Our target is a Lon N-terminal domain-containing protein from Salinivibrio, possibly just one domain of it. The site we are looking at combines a largely hydrophobic stretch of helices and loops with a more polar patch of strands and loops.

Here is the target sequence: MGQSTPILFNDRHILPGGRIPLRIPVGDSLNTLVFALKHGLPLGVCMAESHAQRQHVDIGTFIEIEDYTRSQEDGCLVITARGTARFAIQAFNQQHNEMLFATVRPLPRWPDCQVDKQSEPLVERLQSMFDRHPELQKMHRESEFSNLTWLCQRWLELLPLPTHEKQQLMANSSCVATRDYLLSMMQEPH

And here is the starting design, a 66-residue minibinder: MTREEFEEFKEEFRERFEEYPDYFTEEEKESILDILELQFKYPEDYEGFDLDFVDSIFDILVALRR

The binder's third helix lies against target M129, W155, L158 and M185. Its second helix meets the target loop around P160, and the binder loop between those helices reaches toward target R23, S71 and E135. Every structure and binding effect here is a computed prediction and may be mistaken. Each variant is built on the best design so far, which I'll call the template.

We begin with D50N, and predicted binding is worse than the template's. D50 sits in the binder's loop and only grazes target H133, yet swapping its carboxylate for an amide leaves the complex without a reliable pose. So faint a contact doesn't explain the loss.

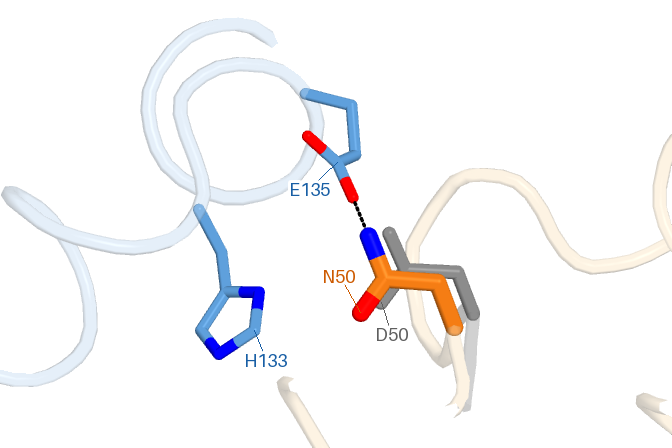
D50N near target H133 and E135, with the old side chain in gray, the new one in orange and target residues in blue. These views use one predicted model apiece and draw its polar contacts as dashes; a bond that most other predictions lack is treated as absent in the text.

Next is E47V, and honestly, this mutant looks like a big step backward in the prediction. The loop glutamate rests against target E135, so you might expect removing a like charge to help. Instead, the valine variant has no trustworthy placement. Perhaps a side chain that branches so near the backbone suits this loop poorly.

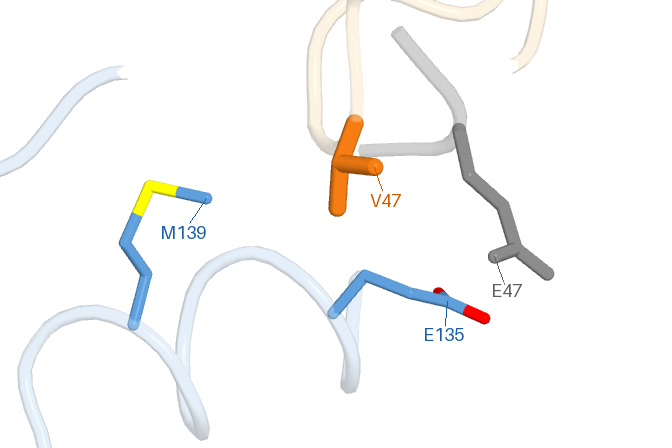
E47V beside target E135 and M139.

With L64D, predicted affinity drops sharply. This leucine in the third helix lies against target R125, M185 and M186, and with aspartate the model cannot settle on a pose. Even with an arginine nearby, putting a short, charged group against methionines is probably costly.

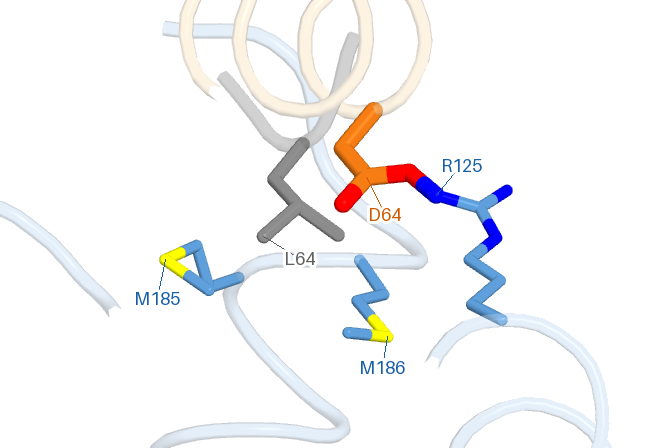
L64D with target R125, M185 and M186.

Y42E is a large predicted loss for binding. The loop tyrosine leans on target R23, whereas the glutamate variant has no dependable pose. Glutamate could in principle pair with arginine, but it gives up the ring's broad surface and brings negative charge toward target E73 and D74. Either could be the trouble.

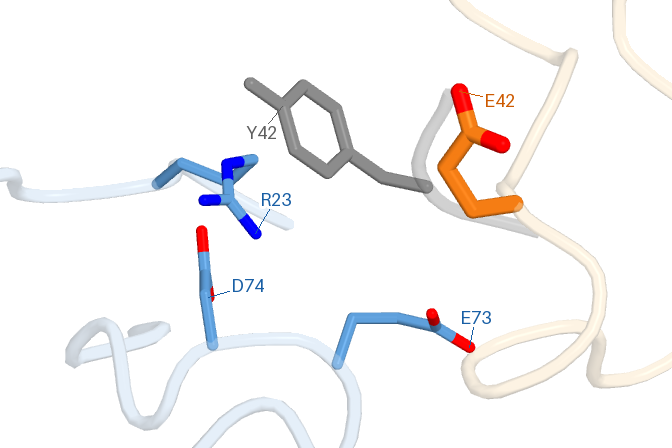
Y42E, laid onto the earlier design's pose, with target R23, E73 and D74.

S56D likely favors complex formation. The serine, in the third helix, touches target M129 and hydrogen-bonds to H133. Aspartate keeps both interactions and adds a salt bridge to target R132, which plausibly accounts for the gain. S56D goes into the template.

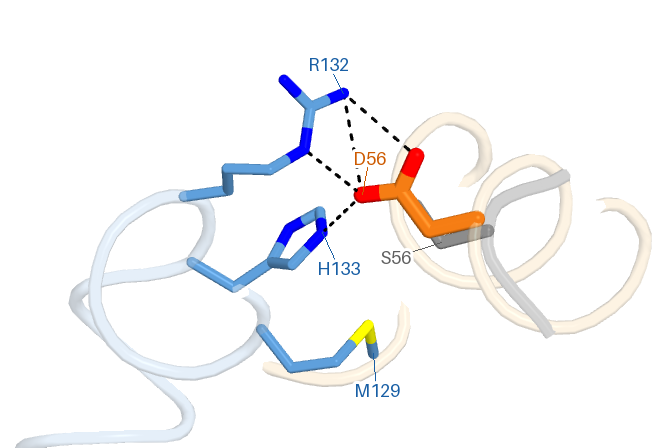
S56D with target M129, R132 and H133.

After D50L, computed binding is far worse than the new template's. Again we give up an aspartate that hardly reaches target H133, and again no clear pose emerges. Since both an amide and a hydrocarbon fare worse, I suspect the carboxylate helps shape the binder's own loop, though the contacts can't tell us.

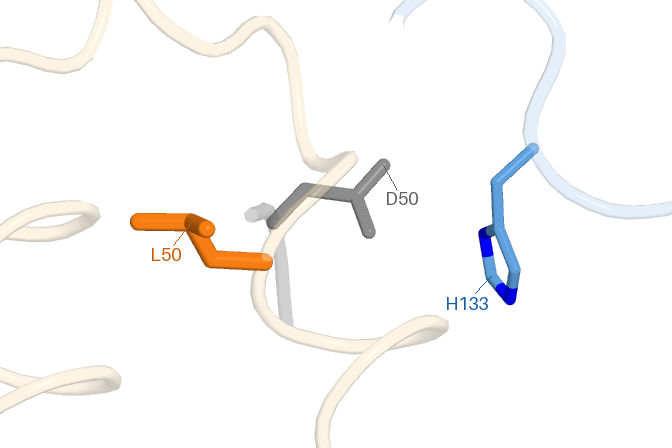
D50L, laid onto the earlier design's pose, near target H133.

Now S31N, which looks like an improvement in the model. The serine in the second helix just brushes target P160. The longer asparagine rests against that proline and hydrogen-bonds to the backbone of target P160 and L161. Exposed loop backbone offers polar partners even among hydrophobic residues, and the amide seems to exploit that. We carry S31N forward.

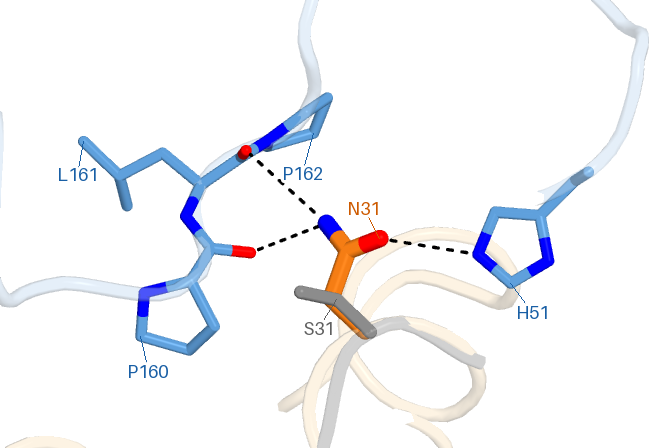
S31N with target H51, P160, L161 and P162.

For D45N, predicted affinity goes down steeply. This loop aspartate forms a salt bridge with target R23, hydrogen-bonds to S71 and touches V78. Asparagine is nearly the same shape but neutral, and the variant can't be placed with any certainty. That points to the charge as the important feature.

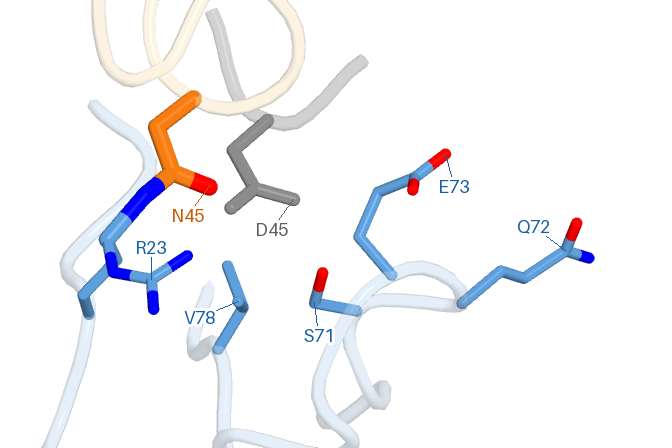
D45N with target R23, S71, Q72, E73 and V78.

L64W is a predicted gain for binding. Tryptophan keeps the leucine's contacts with target M185 and M186 and reaches L122 and W155 as well. A backbone hydrogen bond to M186 goes, and contact with target R125 passes to binder I60. Together with the aspartate result, this suggests a hydrophobic patch with room for a large ring. L64W joins the template.

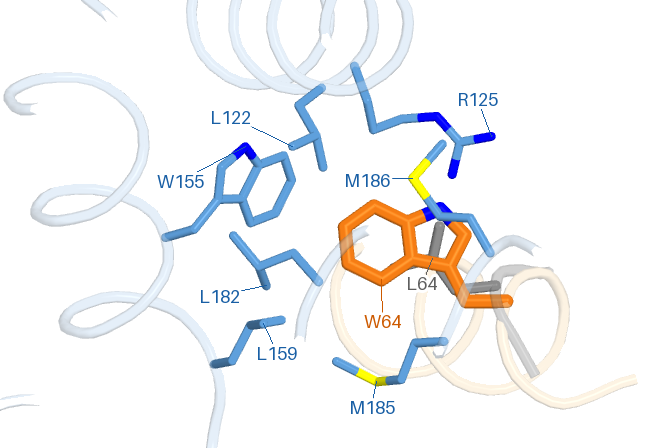
L64W among target L122, R125, W155, L159, L182, M185 and M186.

E47P likely leaves complex formation about where it was. Proline still touches target E135, now without the like charge. Elsewhere, binder E44 leaves target Q72 and E73, binder D45 approaches V78 and the negative D74, and binder W64 meets R125. These shifts may offset one another, and the template keeps its glutamate.

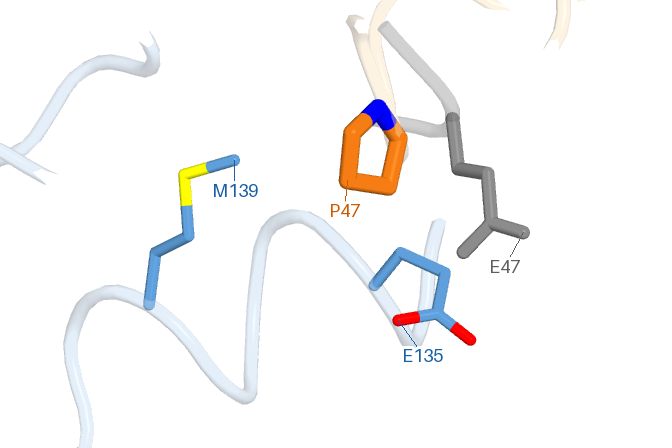
E47P beside target E135 and M139.

With F58I, modelled binding is on par with the template's. This position is in the third helix, but neither side chain makes lasting contact with the target, which probably explains the indifference. Binder W64 picks up target R125 with no evident benefit. F58 stays.

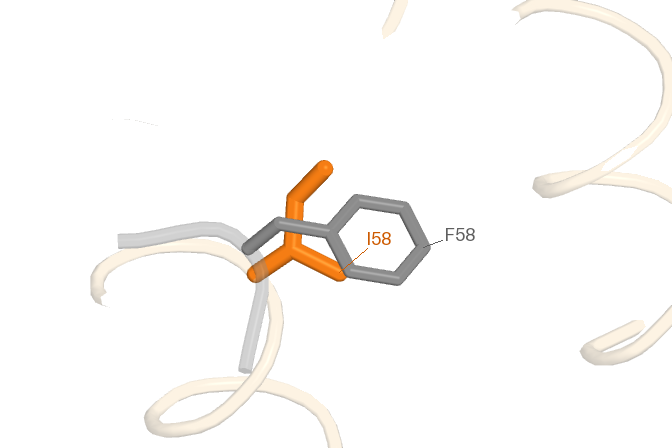
F58I, with no target residue close enough to be drawn.

Then comes R16M, and honestly, the prediction looks like a wash. We are in the first helix, where both arginine and methionine stay clear of the target. Binder F49 loses touch with target M139, apparently at little cost, and the template is unchanged.

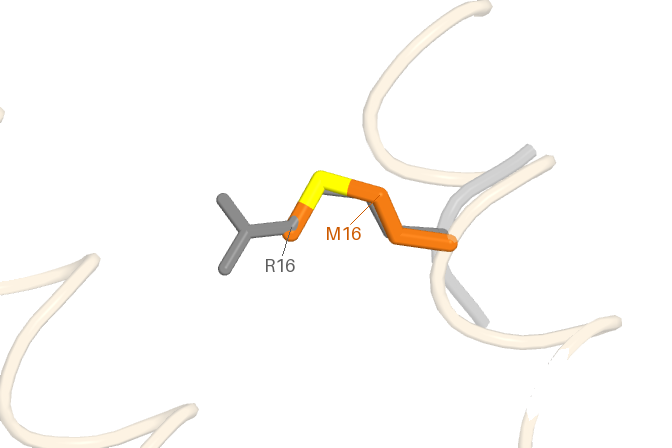
R16M, with no target residue near enough to show.

Predicted affinity for the D52E variant stays about the same. Both acids only skim target H133 from the third helix, so the longer side chain keeps the charge and finds no new partner. We stay with aspartate.

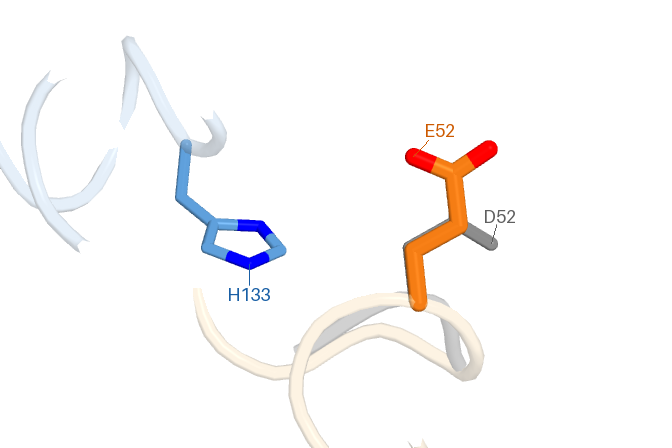
D52E near target H133.

E47L is essentially binding-neutral in the calculation, and we don't adopt it. Leucine keeps the contact with target E135 and removes the like charge, while binder D45 nears target D74 and binder W64 touches R125. So neither leucine nor proline repeats the valine result. Valine's branching could be responsible, but it was also tried on an earlier template.

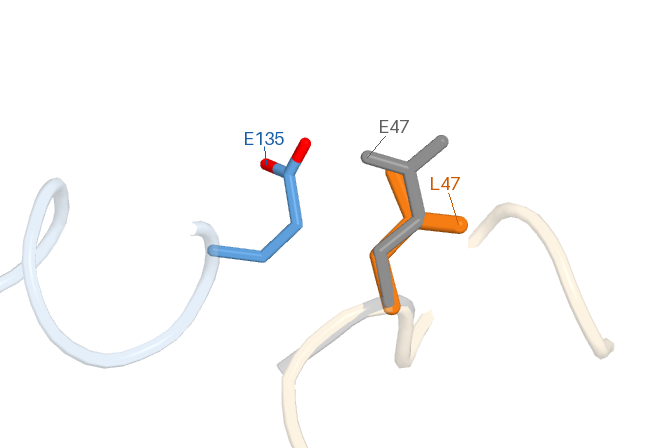
E47L beside target E135.

G48N likely disfavors complex formation, and strongly. The loop glycine has only glancing contact with target E135 and L136. Asparagine settles against E135, but look further along the loop: binder D45 loses its hydrogen bond to target S71, binder E44 bonds to S71 and the Q72 backbone instead, and binder P43 leaves E73. Glycine may permit a loop shape that holds D45 in place.

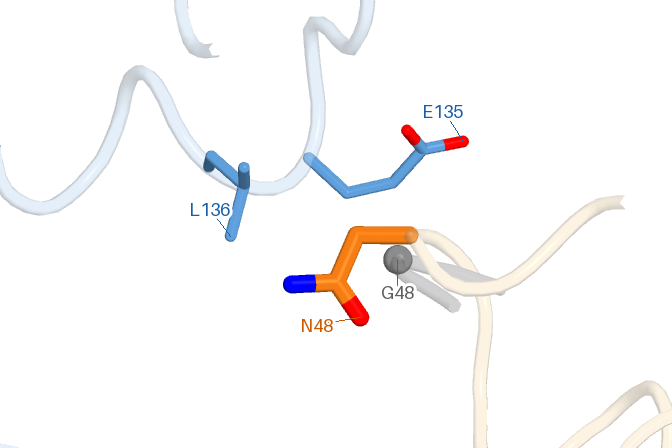
G48N with target E135 and L136.

After F53L, predicted binding is level with the template's. The phenylalanine in the third helix lies against target M129, L136 and L158, and leucine keeps the first two while trading L158 for H133. Nearby, binder F49, D56 and I57 lose contact with target L136, M129 and L158, respectively. The patch seems to tolerate a smaller hydrophobic residue, but with nothing gained, F53 remains.

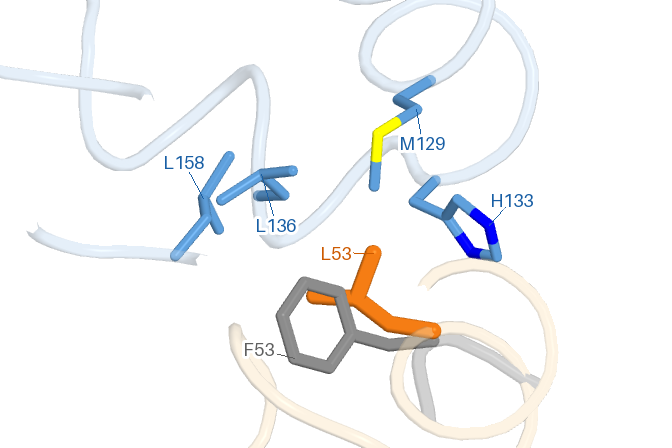
F53L with target M129, H133, L136 and L158.

That leaves the template carrying S31N, S56D and L64W as our best design. It is predicted to bind far better than the starting one, and its modelled interface is well defined.

Here is its sequence: MTREEFEEFKEEFRERFEEYPDYFTEEEKENILDILELQFKYPEDYEGFDLDFVDDIFDILVAWRR

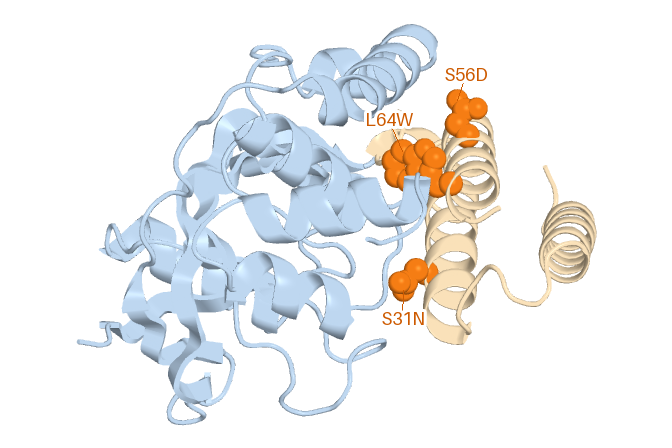
The final complex, with the target in pale blue, the binder in pale orange and the side chains that differ from the start as orange spheres.

So what does this target want from a binder? The predictions favor a hydrophobic face on the third helix, with a large aromatic residue at position 64 against target L122, W155, M185 and M186, and either phenylalanine or leucine at 53. Binder I57, I60 and L61 complete that face, and Y46 and F49 cover target P21, though none of these was varied.

Around that face, the predictions favor polar groups with specific partners: aspartate at 56 for target R132 and H133, asparagine at 31 for the backbone of target P160 and L161, and aspartate at 45 for target R23 and S71. In the binder's loop, they also favor keeping the tyrosine at 42, the glycine at 48 and the aspartate at 50, even though the last two scarcely meet the target.

What they warn against is an acid at 42 or 64, removing the charge at 45 or 50, asparagine at 48, and possibly valine at 47. The edits at 16, 52 and 58 make little predicted difference, and relieving the like charge at 47 brings no computed gain on its own.